User: Which surface does this minibinder cover on its target, a lipoprotein from Cytophagales?

Target: MRTRPVFRALLLLSAPLFNNCNGQATQTPTHNPLQQIQESHIEANVPDESRFAAFMQRDLEEYFSDDYGKKVTVQWEFLREGATQSGVAYPKYYLWTKIYVGEKFLNEGAVRVAAIEKTTFEVTNFVSIDEIKKKKQDIYLVFPAPVCEKIKAKIH

Starting binder: QTLLEQIAKFVAERAVEDPDIVWPILYIKVDPETKTATAVAEDVDNPSVYLLLKGKAKRDGDIVTVDVTTYSYREGDLANAVKLETFKVKVNLN

The predicted pose of the binder on its target:
């Protein structure tokens, strides 16, 4: 009946489903706090520290190489410390990127990536510096407000 | 309140928990015939920005898999919504 309807939902999510959901791992104590569920979600999806940079580098270069139709090199830096996270959506990182072919600069801009199953960073959105300056994309629709402030500082 | 409504509410509430953005849910609608749901949430820090969540459920025994696609849009301008991501949620009904 009423007995712990929130706990029943959390228990369903935190017990077998988190071990069986893609990217969610953690079993359920009856009094499990939401913080433990969120930490398990990051643990299930974000690559280990020893692999993080290599996987980010690989996946950014693959994305932009496909986009430009040639092999590129990507330099990247964080626009936000750590990931954003929810209880069920993939953890997100926000990066400033510079794209090169050999030593030739091609483009730069802000990237939103999702960390998936400890193995992949999927680029969900890229907004080039030209698109930002020309206001062709409302960056508040793609990036959290604190990240938007860093983007604006970066292009001034 | 149907099972699909309970699942949609659970998934939507968990999907909008974000430390950088507070997203109060404005409404959830379900379509039991198509096993789909739509939820809309509002960005408290940018009140004209909305998150649209579209879910589709598939049940296999005691496990329901919900495919979720999220979009953001400016009030009055749904035609220019930006797709943000897709993801899956597995819900164990036991």
């Amino acid at each position: 009946m009423r007995t712990r309807p929130v706990f029943r939902a959390l228990l369903l999510l935190s017990a077998p489903l988190f071990n069986n959901c893609n990217g969610q791992a953690t079993q359920t104590p009856t009094h499990n706090p939401l913080q433990q569920i969120q930490e398990s979600h990051i643990e299930a999806n974000v690559p280990d520290e020893s692999r993080f940079a290599a996987f980010m580098q690989r996946d950014l270069e693959e994305y932009f190489s496909d986009d430009y139709g040639k092999k590129v090199t990507v330099q990247w830096e964080f626009l936000r410390e750590g990931a954003t996270q929810s209880g069920v959506a993939y953890p997100k990182y926000y990066l400033w990127t510079k794209i090169y072919v050999g030593e030739k600069f091609l483009n730069e801009g802000a990237v939103r990536v999702a960390a998936i199953e400890k193995t992949t960073f999927e680029v969900t959105n890229f907004v080039s510096i030209d698109e930002i300056k020309k206001k062709k994309q409302d960056i508040y629709l793609v990036f959290p407000a604190p990240v938007c402030e860093k983007i604006k500082a970066k292009i001034h | 309140q149907t099972l699909l409504e309970q699942i949609a509410k659970f998934v939507a509430e968990r999907a909008v928990e974000d430390p950088d953005i507070v997203w109060p849910i404005l409404y959830i609608k379900v379509d039991p015939e198509t096993k789909t749901a739509t939820a809309v949430a509002e960005d408290v820090d940018n009140p004209s920005v909305y998150l649209l969540l579209k879910g589709k459920a598939k049940r296999d025994g005691d496990i329901v898999t919900v495919d979720v696609t999220t979009y953001s849009y400016r009030e009055g301008d749904l035609a220019n919504a930006v797709k943000l991501e897709t993801f899956k949620v597995k819900v164990n009904l036991n």

Reply: It covers the target's loop from Gln85 to Tyr90, strand residues Lys92, Arg112 and Asn125, and a patch around Asp138 and Leu141. Most contacts come from the binder's fifth strand. All structures and outcomes here are computed predictions, with no experimental confirmation. Each candidate is compared with the template, the best design so far.

User: Binder Leu84 hydrogen-bonds through its backbone to target Arg112. What does Leu84 to Tyr do?

Reply: It is predicted to weaken binding. Tyr keeps that bond and rests against target Arg112 and Val142, but binder Lys83 loses its backbone bond to target Asn125, and binder Glu85 its salt bridge to Arg112. The ring may push its neighbours out of place.

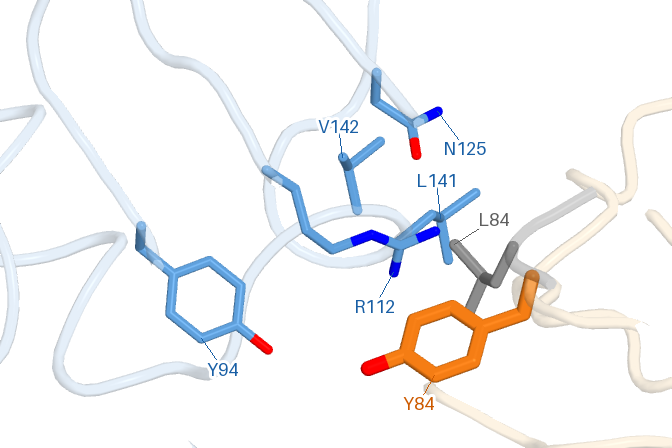
Leu84 to Tyr near target Arg112, Asn125 and Val142, with the old side chain gray, the new one orange and target residues blue. In every panel, a dashed line is a polar contact in that particular model; the text follows the consensus of the predictions, so the two can differ.

User: What about Phe87 to Leu with Lys90 to Asp? Phe87 lies against target Val88, Ala89 and Tyr90, while Lys90 has no lasting contact.

Reply: Predicted binding is much weaker. Leu reaches Val88 and Tyr90 but not Ala89, and Asp makes no regular contact. Leu may cover the loop less well, though the charge reversal could also matter.

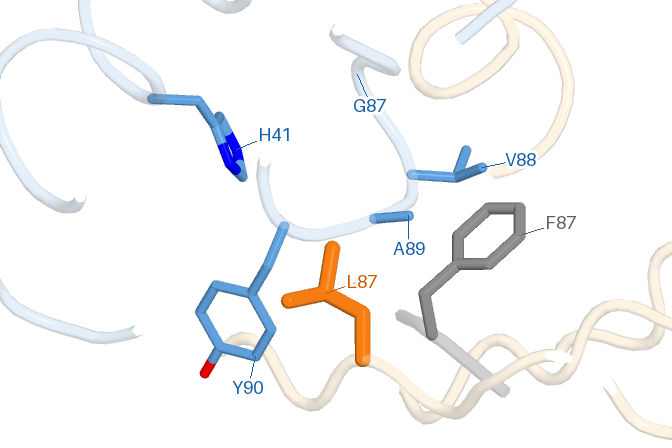
Phe87 to Leu beside target Val88, Ala89 and Tyr90.

User: Binder Glu85 forms salt bridges with target Lys92 and Arg112. How does Glu85 to Gln fare?

Reply: It is inferior by the score. Gln hydrogen-bonds to Lys92, but both salt bridges are gone. Since the shape is similar, the negative charge probably matters.

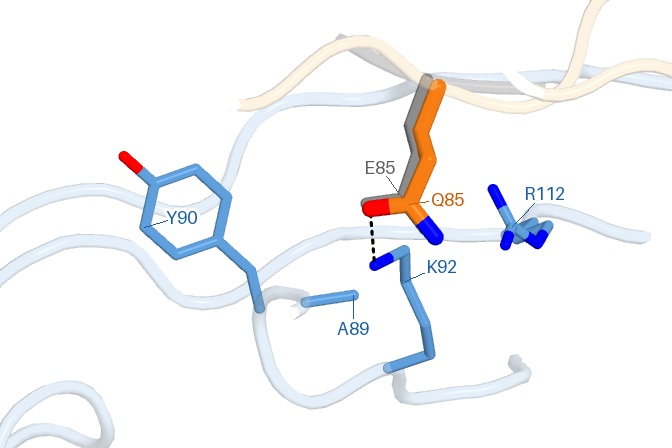
Glu85 to Gln near target Lys92 and Arg112.

User: And Tyr73 to Val, on the fourth strand, where Tyr only grazes target Leu141?

Reply: Predicted binding is weaker. Val also grazes Leu141, and the binder moves, bringing its Glu17 to target Leu34 and its Asp20 to target Arg80. These contacts do not explain the decline.

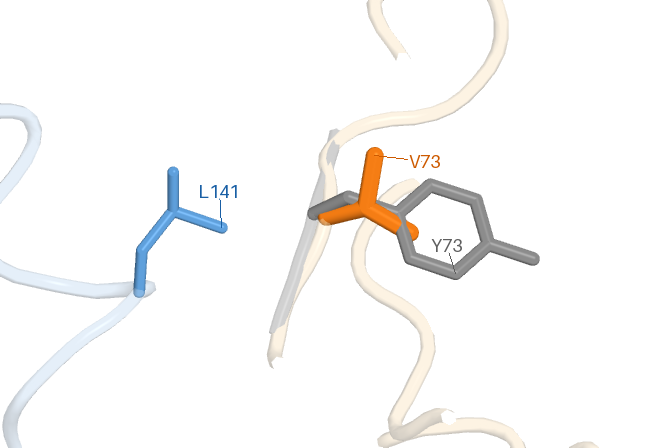
Tyr73 to Val near target Leu141, with the old binder overlaid on the new pose.

User: Binder Val89 rests on target Val88, and Asn92 has no consistent partner. What follows from Val89 to Lys with Asn92 to Asp?

Reply: The pair is predicted to weaken binding greatly. Neither new residue holds a contact, and binder Arg14 loses its backbone hydrogen bond to target Gly87. Lys plausibly suits the nonpolar Val88 poorly, but the two effects cannot be separated.

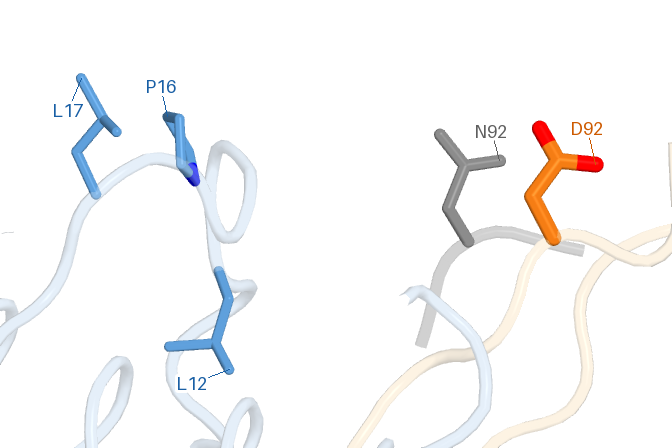
Asn92 to Asp with target Leu12, Pro16 and Leu17.

User: Ser72, on the fourth strand, touches target Leu141 and hydrogen-bonds to its backbone. What about Ser72 to Gly?

Reply: This candidate is superior by the score and becomes the template. Gly only brushes Leu141, but the binder resettles, and its Asp18 gains a salt bridge to target Arg80, contact with Thr84 and a hydrogen bond to the Gln85 backbone. Removing the side chain may allow a closer fit elsewhere.

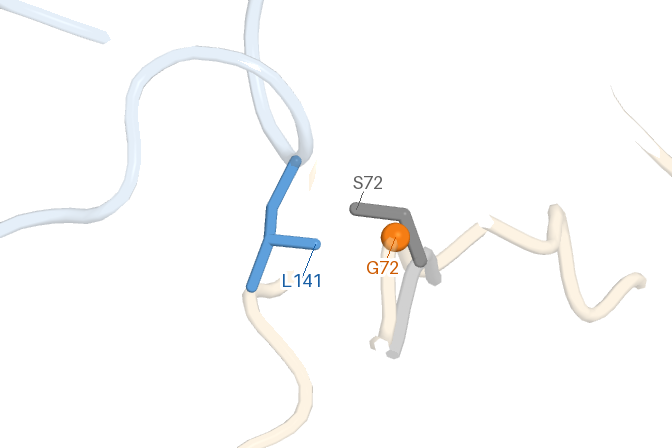
Ser72 to Gly beside target Leu141.

User: Loop residue Ile21 sits against target Pro144, while Pro24, on the first strand, has no stable contact. What do Ile21 to Thr and Pro24 to Glu do together?

Reply: They are predicted to strengthen binding, and both join Gly72 in the template. Thr only skims Pro144, and Glu24 finds no partner. Binder Glu17 now hydrogen-bonds to the target's Gly87 backbone, while binder Pro19 and Asp20 meet target Thr84 and Pro144, respectively. The Asp18 salt bridge goes, as do backbone bonds from binder Arg14 and Ala15 to target Ser86. The loop may sit better, though neither replacement can be credited alone.

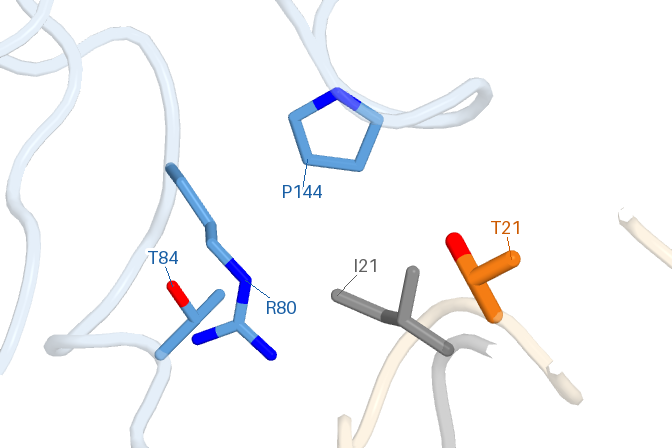
Ile21 to Thr near target Arg80, Thr84 and Pro144.

User: What about Leu3 to Phe, at a helix position with no regular target contact?

Reply: Predicted binding is essentially unchanged, so the template stays. Phe also remains clear of the target, which probably explains why.

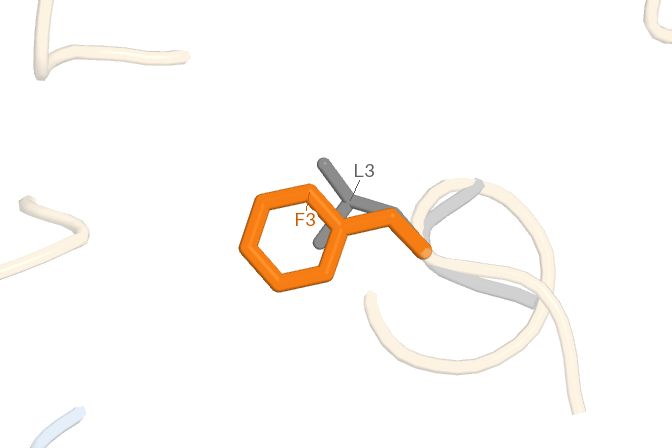
Leu3 to Phe, with the old binder overlaid on the new pose and no target residue close enough to draw.

User: Binder Phe87 still covers target Val88, Ala89 and Tyr90. What happens with Phe87 to Lys?

Reply: It is far inferior by the score, and the binder can no longer be placed reliably. A flexible, charged chain seems a poor substitute for a ring on this largely nonpolar patch.

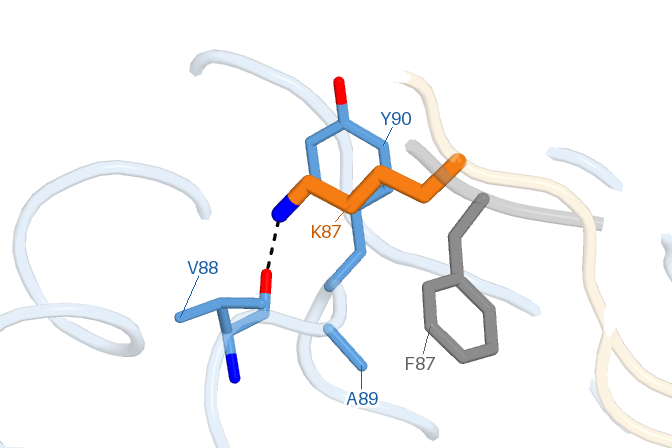
Phe87 to Lys with target Val88, Ala89 and Tyr90.

User: And Lys90 to Val, where the binder's Lys has no lasting partner?

Reply: The candidate is about level by the score and is not kept. Val has no lasting partner either, so the positive charge appears dispensable.

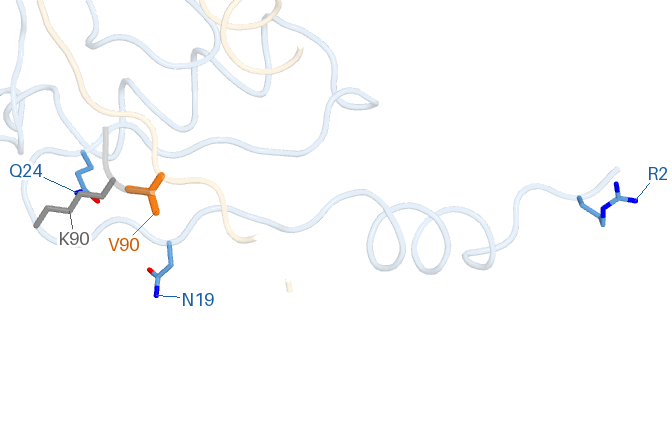
Lys90 to Val with target Arg2, Asn19 and Gln24.

User: Ala15, in the helix, grazes target Ser86 and Val88. Loop residue Glu17 touches target Leu34 and Ser86 and bonds to the Gly87 backbone. How do Ala15 to Gly and Glu17 to Arg fare?

Reply: Predicted binding stays much the same, as does the template. Gly grazes the same residues, while Arg keeps only the Ser86 contact. This edge appears tolerant even of a charge reversal.

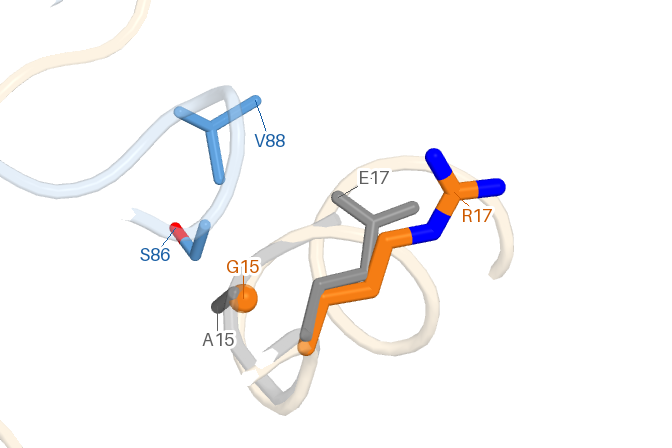
Ala15 to Gly and Glu17 to Arg near target Ser86 and Val88, with the old binder overlaid on the new pose.

User: What about Glu85 to Lys with Lys90 to Phe? Glu85 pairs with target Lys92 and Arg112, and Lys90 is unengaged.

Reply: Predicted binding is far weaker. Lys85 instead forms a salt bridge with target Glu122 and touches Tyr90, Ala114 and Thr124. Phe90 lies against target Gln38, with a hydrogen bond between their backbones. The new contacts probably cannot offset the lost charge pairing, although Phe90 may share responsibility.

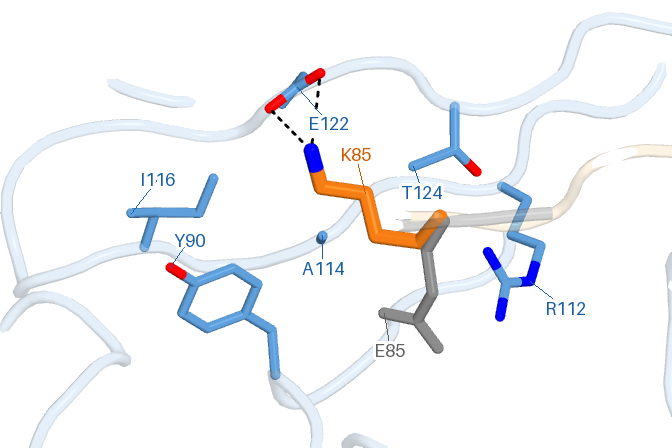
Glu85 to Lys near target Tyr90, Arg112 and Glu122, with the old binder overlaid on the new pose.

User: How does Glu85 to Tyr, on its own, compare with those same salt bridges?

Reply: It is predicted to weaken binding sharply. Tyr leans on target Ala89 and Lys92 without any salt bridge. Together with Gln and Lys, this suggests the site needs an acid.

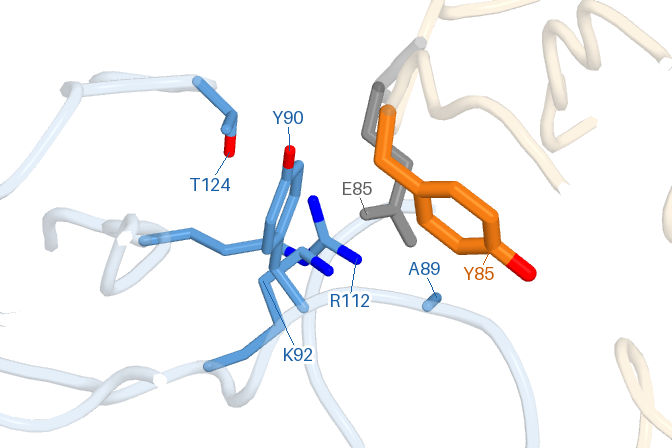
Glu85 to Tyr near target Ala89, Lys92 and Arg112.

User: Arg74, on the fourth strand, forms a salt bridge with target Asp138, and Phe87 covers target Val88 to Tyr90. What about Arg74 to Tyr with Phe87 to Arg?

Reply: The pair is far inferior by the score, with no trustworthy placement of the binder. Given the Lys87 result, Arg87 could be enough to explain this, leaving the value of Arg74 uncertain.

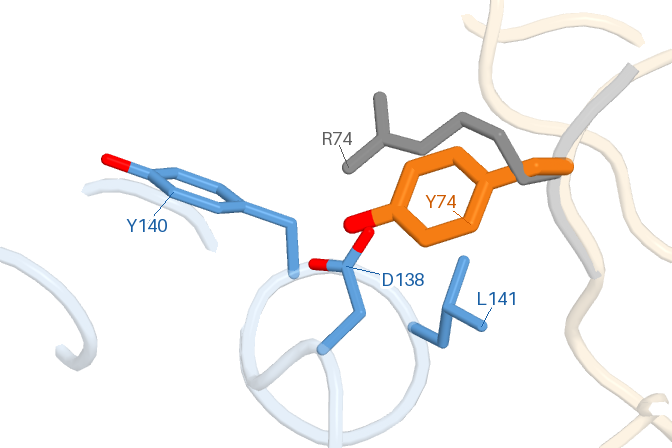
Arg74 to Tyr near target Asp138, Tyr140 and Leu141, with the variant overlaid on the earlier design's pose.

User: Val49, on the third strand, brushes target Tyr140 and Leu141. Leu84 bonds to target Arg112 and now touches Val142. What do Val49 to Ala and Leu84 to Met do?

Reply: Predicted binding is much weaker. Ala brushes only Leu141, while Met adds a backbone bond to target Thr124 and side-chain contact with Arg112 and Leu141. Binder Arg74 gains contact with Leu141, and binder Val82 loses it. Packing there may be disturbed, but either replacement could be responsible.

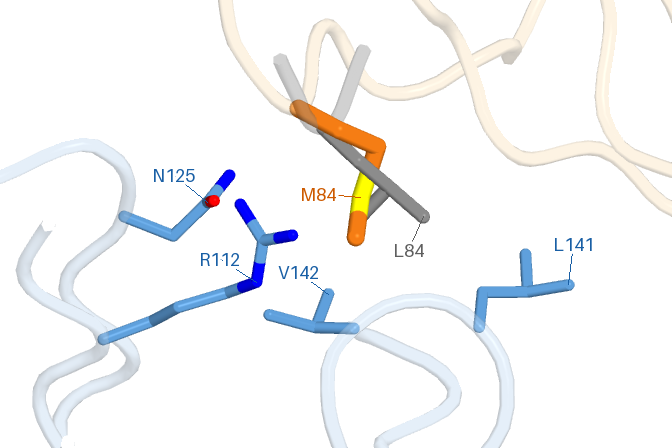
Leu84 to Met near target Arg112, Leu141 and Val142.

User: Binder Glu17 meets target Leu34, Ser86 and Gly87. What about Glu17 to Asn?

Reply: It makes no clear difference by the score and is not kept. Asn only skims target Gln85, Ser86 and Gly87, and binder Arg14 no longer rests against Gly87. Again, the Glu17 contacts seem optional.

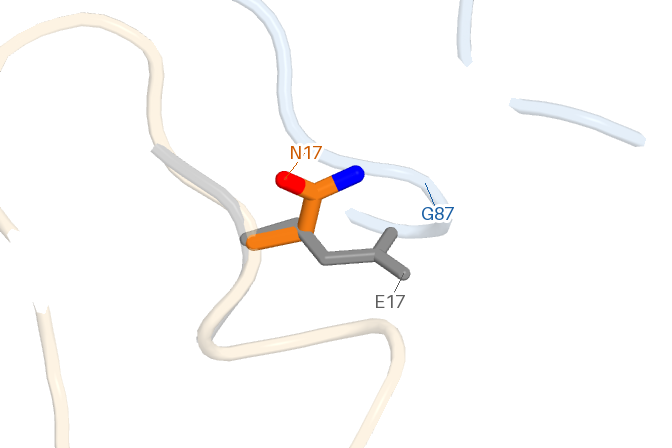
Glu17 to Asn near target Gly87, with the old binder overlaid on the new pose.

User: And Gly72 to Tyr, where Gly just grazes target Leu141?

Reply: That is inferior by the score. Tyr presses against Leu141, as binder Arg74 now does too. Gly outperforms both Ser and Tyr, suggesting that a side chain here hinders the overall fit.

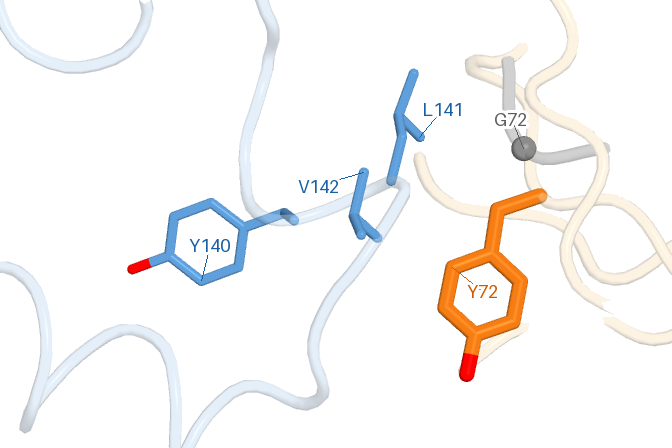
Gly72 to Tyr near target Tyr140, Leu141 and Val142.

User: Which design is best overall?

Reply: The template carrying Ser72 to Gly, Ile21 to Thr and Pro24 to Glu. It is superior to the start by the score, and its interface is predicted with confidence.

Final binder: QTLLEQIAKFVAERAVEDPDTVWEILYIKVDPETKTATAVAEDVDNPSVYLLLKGKAKRDGDIVTVDVTTYGYREGDLANAVKLETFKVKVNLN

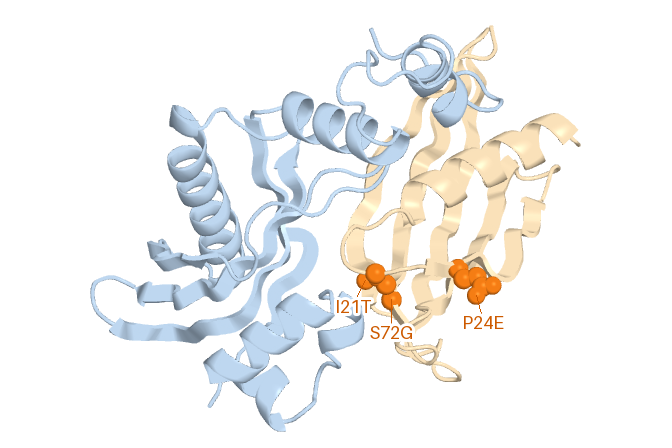
The whole final complex, with the target pale blue, the binder pale orange and side chains that differ from the start as orange spheres.

User: What does this target want from a binder?

Reply: The predictions favor a fifth strand with an acid at position 85, facing target Lys92 and Arg112, and a large nonpolar side chain, here Phe, at 87 over target Val88 to Tyr90. They favor Leu at 84 beside target Val142 and, less certainly, Val at 89 against target Val88.

Around that strand, they favor Gly at 72 and retaining Tyr73, with Thr21 and Glu24 supported only as a pair. Binder Arg14 bonds to target Gly87, and binder Asp20 and Arg74 pair with target Arg80 and Asp138, though none is tested alone. Binder positions 3, 15, 17 and 90 tolerate some change.

The predictions argue against removing the negative charge at 85, placing a positive one at 87, or adding bulk at 72 or 84, even when that bulk brings extra contacts.